Mutating a minibinder against a Lancefieldella parvula protein

The target was a helix-turn-helix domain protein from Lancefieldella parvula.

Target sequence: MKGNSLGETIYSLRHSKGLTQEQLAEGICSPVSLSRIENGRQMPSKVILDALLSRLGASTYQLCDVFYQSDCQRSFNEITRRASLLIETGKIQQGLSLLESLDKNDASHALERQSVLLIQAAAQLKQNKDPEDSYVKLYEALELTKPHIDLSDFRHELLSPIEAEIIGLMVVALQQKEARIKAIRVGEELARNLSDQQSSSNDFMVVRINLEVNISSCLDLEGRFEEAAQHAYLARDLSIESHEQILLPVIFYLIGRSEFRSGNIEKARSIMQTIIPYMELIGQHDNAEMVRAFVEENLSA

Starting binder: MTENQIVRELAEEGVEFIKENPGVSAEELIDEIRREARRLIRENGDFDEAFVMARVLYYLPQYLMADERGNGRRLFWFL

Backbone model:
């Protein structure tokens, strides 16, 4: 486990007791190891963790108490929730302005900074703006709780829903940077990670469905049409089974595009003509315009 | 279940317990999570309870913050 929260708690308790790293570590571990533990670069063994907590006079209960702070944190969460909703519904500048009321470089909480960076990058990606900066922001956000993560080999890491979302958005950023091969590689690694975790949580399922959509899109752009179709069908099945159906019209767009690639023009047209009015009814106007453009360019006969 | 799956499940159950019991004390929350941890460990393998609990406490705030922000409704699809 690569725990920033655990390390920060140990640091805070040590500091409150007036102990140096050398004093706390004496007889337990090296001061270098304690420094790595405190800054989240190393997970302590059970023996070391127990000894450190014992010397600090701490228990599991005291670790939990650190988490249950303050009206300031509740206010922060409310502001970021509202900003995310504004951005998701197309009111991007309103959402970004709301975030400006927060000090995004406030070092009091790594998770708060992580959330701000995530939302800012999401807004930039939704505008199709500056994908290099978006990727850098997402990488910084991820490192706040997963320092030194290897994006080529993280299948067996335990990810929080926020960490999974960050990596999912990195796939989008890589695609916008025209690094589609890397986007596919990172996306497949995340898909394997999420499958191994076996979570039924909506937080993880929404990330997974959106990820499969983006992998399918990347594969189609690379000319890997059969693989793109497989990911689109998987996204459909996951969406239906989980009852998270907001992406279903987009998923059927991908399926219709697959029919087009296979030469089934009438079936593709039928699918596209069905989803366009549905997208309009549920307020997905940009998506409806995207599908109309595809029909105009490829299916207008 | 693997140790990661146990930690994830306990973190998710911890979020639900907090939502069902507003104002729950840290002691009550930890006791509830520990009871579930013991059950899962007994059923799934020889995992170290203290280490599992430490990992749960590391992840629980991340899971809680995600739940409060809107249950993962950050949907982005780019075609």
């Amino acid at each position: 486990m690569k725990g920033n929260s655990l390390g920060e708690t140990i640091y805070s308790l040590r500091h409150s007791k007036g102990l140096t790293q050398e004093q706390l570590a004496e007889g337990i571990c090296s001061p270098v190891s304690l420094s790595r533990i405190e800054n989240g670069r190393q997970m302590p063994s059970k023996v070391i963790l127990d000894a450190l907590l014992s010397r600090l006079g701490a228990s599991t209960y005291q670790l939990c108490d650190v988490f249950y702070q303050s009206d300031c944190q509740r206010s922060f969460n409310e502001i970021t929730r509202r900003a995310s909703l504004l951005i998701e519904t197309g009111k991007i500048q309103q959402g970004l302005s709301l975030l400006e009321s927060l000090d995004k470089n406030d070092a009091s909480h790594a998770l708060e900074r992580q959330s701000v960076l995530l939302i800012q990058a999401a807004a930039q990606l939704k505008q199709n703006k500056d994908p290099e900066d978006s990727y850098v922001k997402l990488y910084e956000a991820l490192e706040l709780t997963k320092p030194h993560i290897d994006l080529s080999d993280f299948r067996h890491e335990l990810l929080s829903p926020i960490e999974a979302e960050i990596i999912g958005l990195m796939v989008v950023a890589l695609q916008q940077k025209e690094a589609r091969i890397k986007a596919i590689r990172v996306g497949e690694e995340l898909a394997r990670n999420l499958s191994d975790q076996q979570s039924s949580s909506n937080d993880f399922m929404v990330v997974r469905i959106n990820l499969e959509v983006n992998i399918s899109s990347c594969l189609d752009l690379e000319g890997r049409f059969e693989e793109a179709a497989q990911h689109a069908y998987l996204a459909r099945d996951l969406s239906i089974e989980s009852h998270e159906q907001i992406l279903l019209p987009v998923i059927f767009y991908l399926i219709g595009r697959s029919e087009f690639r296979s030469g089934n023009i009438e079936k593709a047209r039928s699918i596209m003509q069905t989803i366009i009015p549905y997208m309009e009814l549920i307020g997905q106007h940009d998506n409806a315009e995207m599908v109309r453009a595809f029909v105009e360019e490829n299916l207008s006969a | 279940m693997t140790e990661n799956q146990i930690v994830r499940e306990l973190a998710e159950e911890g979020v639900e317990f907090i939502k069902e019991n507003p104002g729950v004390s840290a002691e009550e929350l930890i006791d509830e999570i520990r009871r579930e941890a013991r059950r899962l460990i007994r059923e799934n393998g020889d995992f170290d309870e203290a280490f599992v609990m430490a990992r749960v406490l590391y992840y629980l705030p991340q899971y809680l913050m995600a739940d409060e922000r809107g249950n993962g409704r950050r949907l982005f699809w780019f075609l």

All structures and effects on binding described here were predicted by computer, not measured in a laboratory.

The first design, with R55M and E68L, was a better predicted binder than the start. Binder Leu68 rested against target Asn77, to which Glu68 had hydrogen-bonded. Binder Arg55 had only grazed the target, and Met55 made no consistent contact. The binder also shifted, which obscured the cause. Both mutations were kept.

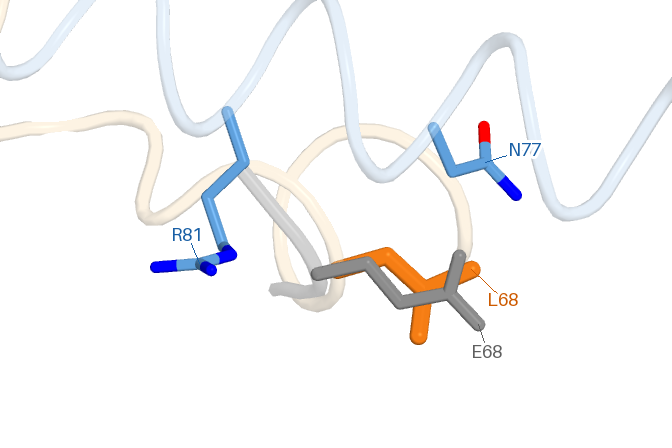
E68L is shown with target Asn77 and Arg81, with the old side chain gray, the new one orange and target residues blue. Throughout, dashed lines are the polar contacts of just the one model drawn; the text follows the consensus of the predictions, so the two can differ.

Adding P61I and F76M was strongly disfavored by the calculation. In the binder's third helix, Pro61 had sat against target Gln62 and Val66, whereas Ile61 merely brushed Leu111. In the binder's tail loop, Met76 reached target Leu125 and Lys126, where Phe76 had made only marginal contacts. The helix mutation therefore seemed the likelier cause. Neither was kept.

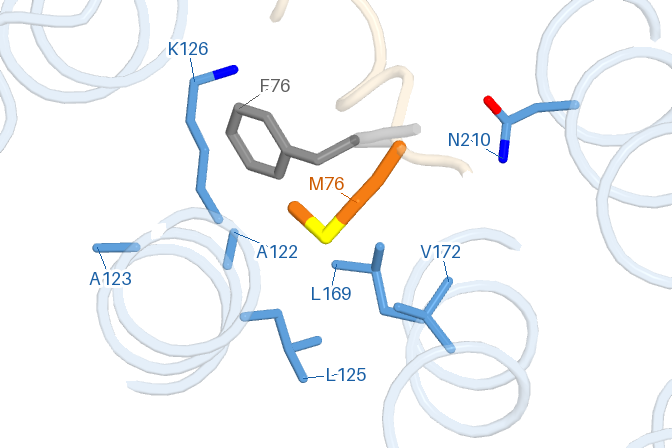
F76M is shown with target Leu125, Lys126, Leu169 and Val172.

The pair N71S and F76S was predicted to be neutral. Binder position 71 lost its contact with target Glu165, while Ser76 hydrogen-bonded to target Glu88 as the binder repositioned. Gains and losses may have canceled, and the first design remained the best so far.

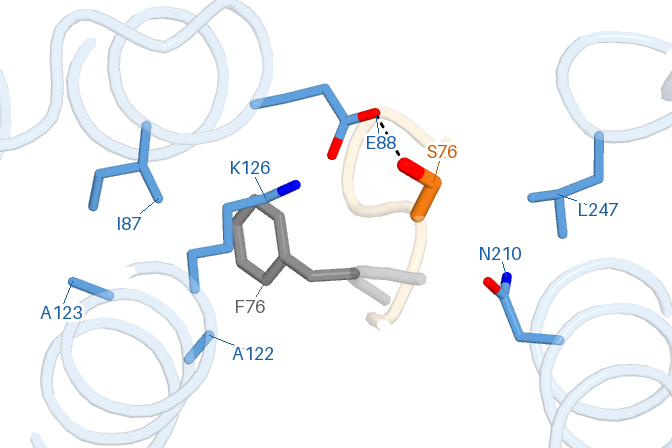
F76S is shown with target Glu88 and Leu247.

With R8Y and L29F, predicted affinity fell sharply. Arg8, in the binder's first helix, had hydrogen-bonded to the backbone and side chain of target Gln197 and touched Ser199. Tyr8 bonded to the backbone of target Leu159 instead. Binder position 29 met target Phe67 either way, hinting that the arginine mattered more. Both mutations were dropped.

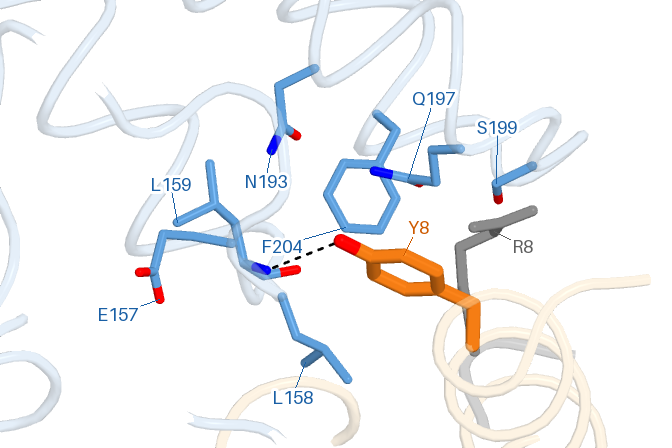
R8Y is shown with target Leu159, Gln197, Ser199 and Phe204.

A design carrying A26G and R74H left predicted affinity about unchanged. Gly26, in the binder's second helix, gave up alanine's contact with target Phe67. Binder His74 stayed against target Ser84, as arginine had, and added a hydrogen bond to Glu165. The exchange was not carried forward.

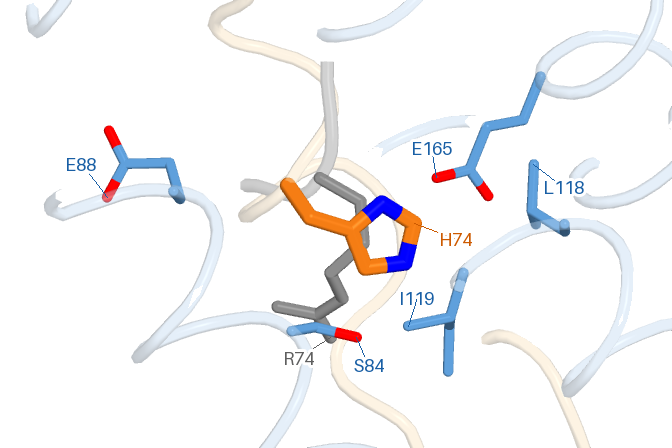
R74H is shown with target Ser84 and Glu165.

Together, R69Q and W77F were predicted to be beneficial. Binder Gln69 traded arginine's salt bridge with target Glu165 for hydrogen bonds to Asn77 and Ser115. Binder Trp77 had lain on target Leu247 and Val250, but in a shifted pose Phe77 settled among Ala122, Leu125, Lys126, Leu169 and Val172, its backbone bonding to Asn210 and Asn214. The smaller ring plausibly suited this largely nonpolar pocket, although neither mutation was tested alone. This became the best design so far.

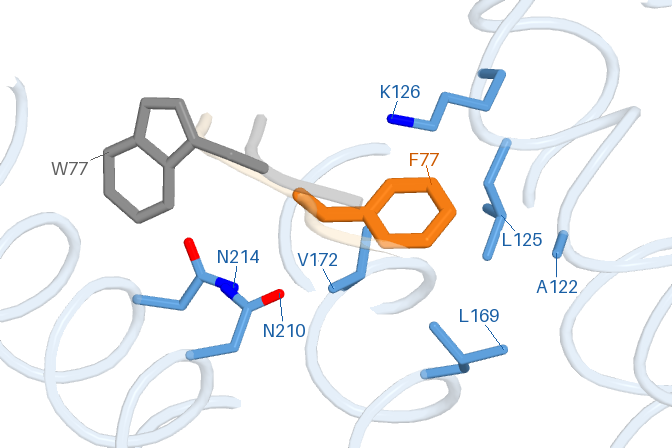
W77F is shown with target Ala122, Leu125, Leu169 and Val172.

Introducing Y59H and M65N gave a poorer predicted binder. Binder His59 still touched target Leu158 but lacked tyrosine's hydrogen bonds to that residue's backbone and to Lys146. Binder Met65 had nestled against target Leu111 and Ile162, which the shorter, polar Asn65 hardly reached. Either loss could explain the result, and both mutations were discarded.

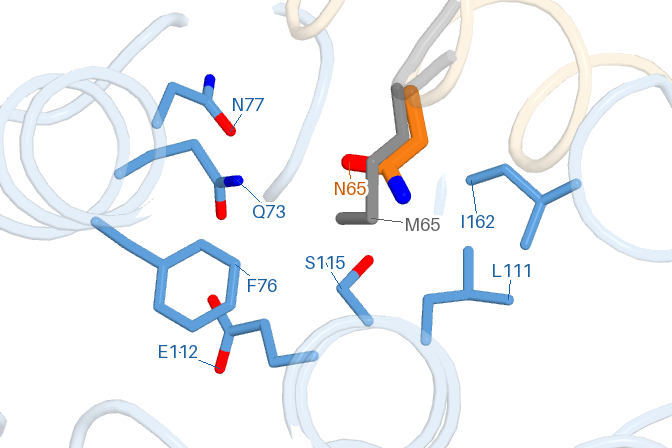
M65N is shown with target Leu111 and Ile162.

The tail mutations R74L and F76H came out neutral in the calculation. Binder Leu74 exchanged arginine's salt bridge with target Asp203 for nonpolar contacts with Ile87, Ile119 and Ala122. Binder His76 retained most of phenylalanine's neighbors and hydrogen-bonded to target Glu88. The tail apparently had more than one workable arrangement, but neither mutation was adopted.

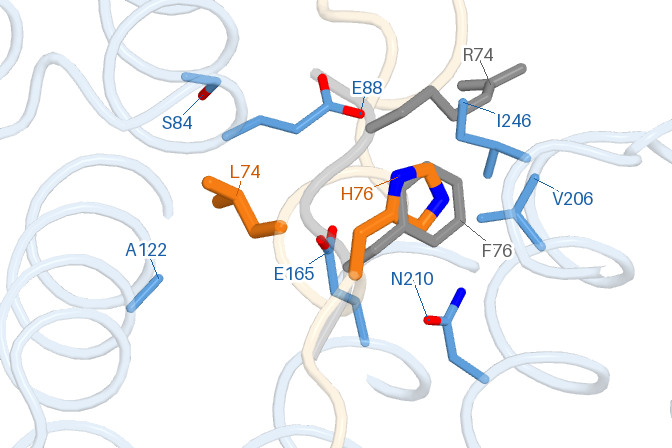
F76H and R74L are shown with target Ser84, Glu88, Ala122 and Ile246.

The reversions L68E and Q69R were predicted to be deleterious. Binder Glu68 regained its hydrogen bond to target Asn77. Binder Arg69 recovered the salt bridge with target Glu165 but lost glutamine's bonds to Asn77 and Ser115. This suggested that the uncharged pair fitted here better, and Leu68 and Gln69 stayed in the binder.

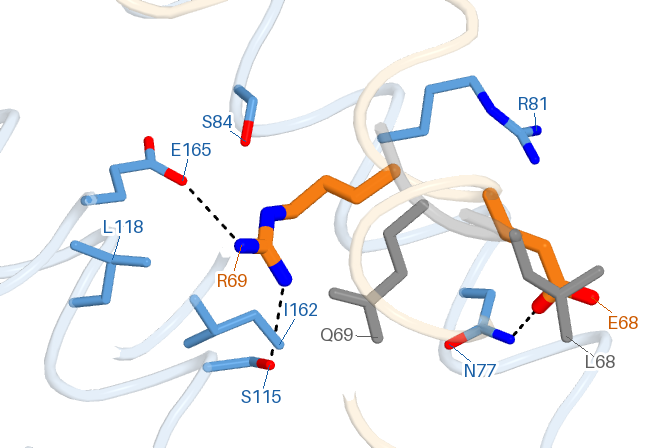
Q69R and L68E are shown with target Asn77, Ser115 and Glu165.

With M55R and N71K, predicted affinity rose. In the binder's tail, Asn71 had lacked a stable partner, whereas Lys71 formed a salt bridge with target Glu244. Binder position 55 made only glancing contact with either side chain, so the new charge pair was the more plausible explanation. Both mutations entered the best design so far.

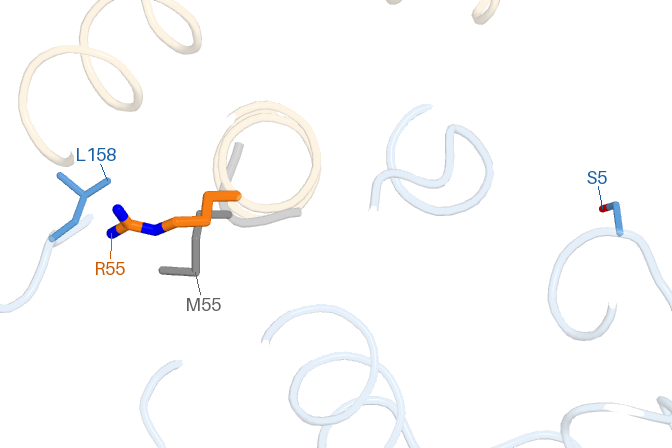
M55R is shown with target Ser5 and Leu158.

Combining N4Y with Q69R produced a much poorer predicted binder. Tyr4, in the binder's first helix, lay against target Glu157 and Leu158 without asparagine's hydrogen bond to the His156 backbone. Binder Arg69 again paired with target Glu165 at the expense of glutamine's hydrogen bonds. A salt bridge was evidently no guarantee of improvement, and the design was set aside.

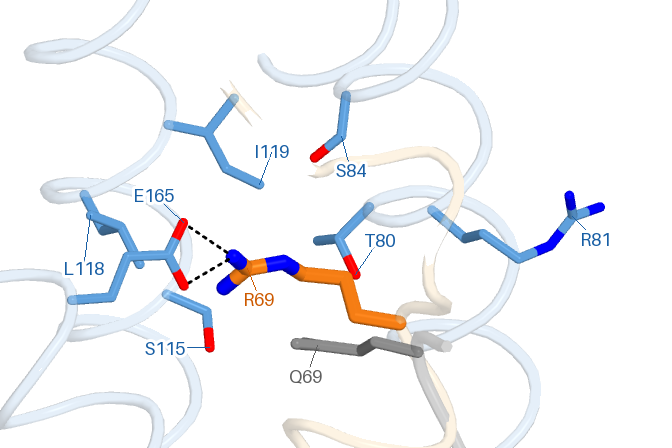
Q69R is shown with target Thr80, Arg81, Ser115 and Glu165.

The mutations Y59L and F77V were predicted to be strongly deleterious. Binder Leu59, like histidine earlier, touched target Leu158 without tyrosine's hydrogen bonds. Binder Val77 kept target Leu125 and Lys126 but lost Ala122, Leu169 and Val172, and the binder moved. Valine was probably too small for the pocket, though both mutations may have contributed. Neither was retained.

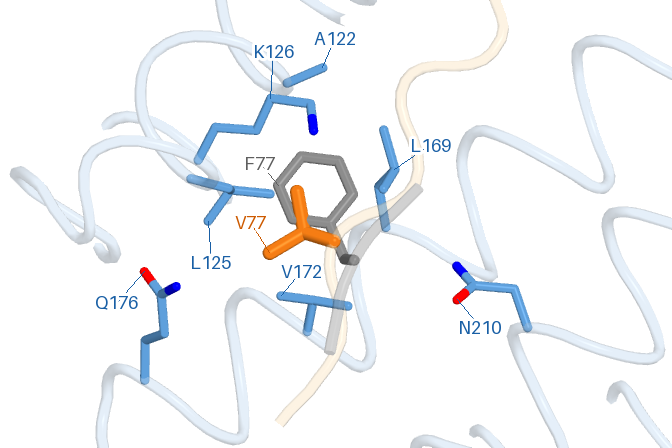
F77V is shown with target Ala122, Leu125, Leu169 and Val172.

For R8E and P61E, predicted affinity fell steeply. Binder Arg8 had bonded to the backbone of target Gln197 and Gln198, and binder Pro61 had rested on target Phe67. The variant could not be placed reliably, so its contacts were unknown. Glutamate cannot donate hydrogen bonds as arginine does and may have been ill suited to proline's nonpolar site. The pair was rejected.

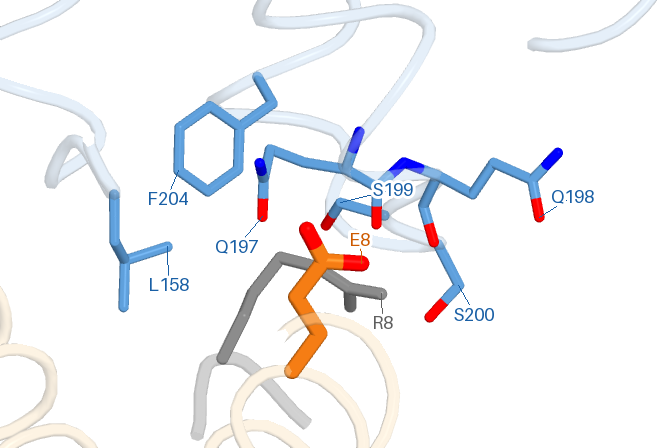
R8E is overlaid on the earlier design's pose, with target Gln197, Gln198 and Ser199.

A design with Y63Q and L68N was disfavored by the calculation. Tyr63, in the binder's third helix, had contacted target Ser160, Pro161 and Phe204 and hydrogen-bonded to the Leu159 backbone. Its replacement reached only Pro161. Binder Asn68 lost leucine's contact with target Asn77. Reduced packing was a likely cause, and neither mutation went forward.

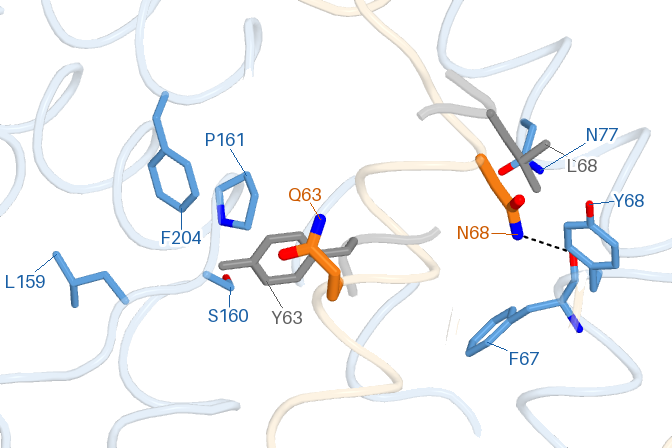
Y63Q and L68N are shown with target Asn77, Pro161 and Phe204.

Pairing F51L with Y63N gave a far poorer predicted binder. No dependable placement emerged, so new contacts could not explain it. Binder Phe51 had lacked a consistent partner, making the loss of binder Tyr63 from target Pro161 and Phe204 the stronger suspect. The best design so far was unchanged.

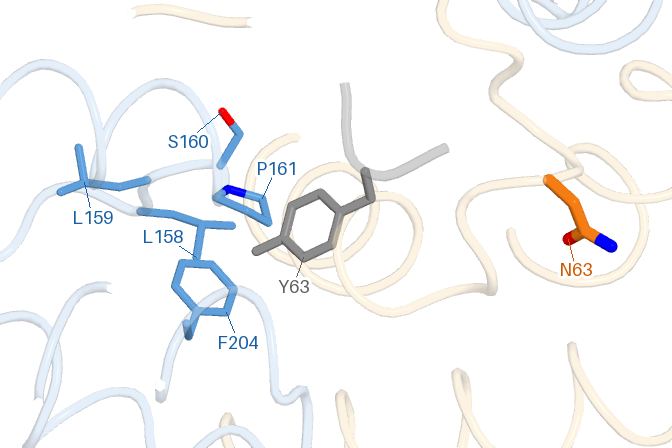
Y63N is overlaid on the earlier design's pose, with target Ser160, Pro161 and Phe204.

The combination of A50S and Y63F was favored by the calculation. Binder Ser50 touched target Leu49, where alanine had made no lasting contact. Binder Phe63 gave up the hydrogen bond to target Leu159 but stayed against Ser160, Pro161 and Phe204. Alongside the glutamine and asparagine variants, this suggested that the ring mattered more than the hydroxyl, though the gain could have come from either mutation. Both were kept.

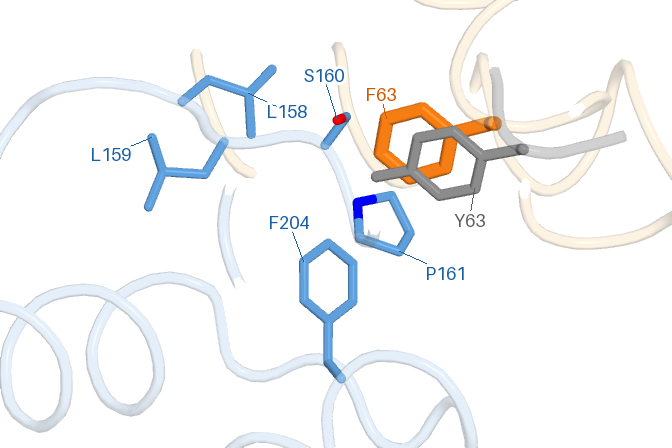
Y63F is shown with target Leu159, Ser160, Pro161 and Phe204.

That design was the best overall, a far better predicted binder than the start, with a confidently modeled interface. It carried A50S, Y63F, E68L, R69Q, N71K and W77F, with position 55 restored to arginine.

Final binder: MTENQIVRELAEEGVEFIKENPGVSAEELIDEIRREARRLIRENGDFDESFVMARVLYYLPQFLMADLQGKGRRLFFFL

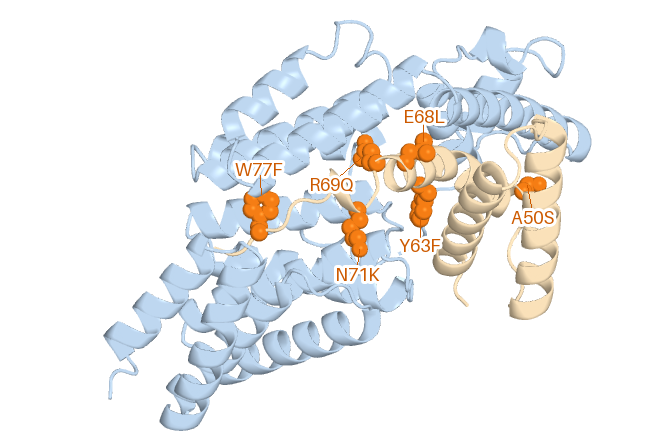
The final complex is shown with the target pale blue, the binder pale orange and side chains that differ from the start as orange spheres.

Because mutations came in pairs, preferences at single positions remained inferences. The predictions favored phenylalanine at binder position 77, in the pocket around target Leu125 and Val172, and an aromatic ring at binder position 63, against target Pro161 and Phe204. Along the binder's third helix they favored nonpolar Pro61, Met65 and Leu68. The preferred polar links joined binder Asn4 and Arg8 to the target backbone at His156 and Gln197, binder Tyr59 to target Lys146, binder Gln69 to target Ser115, and binder Lys71 to target Glu244.

Binder positions 55, 74 and 76 appeared more tolerant. The predictions argued against removing the rings at binder positions 59, 63 and 77, replacing Arg8 or Pro61, putting polar side chains at 65 or 68, or restoring arginine at 69, even with a salt bridge available to it.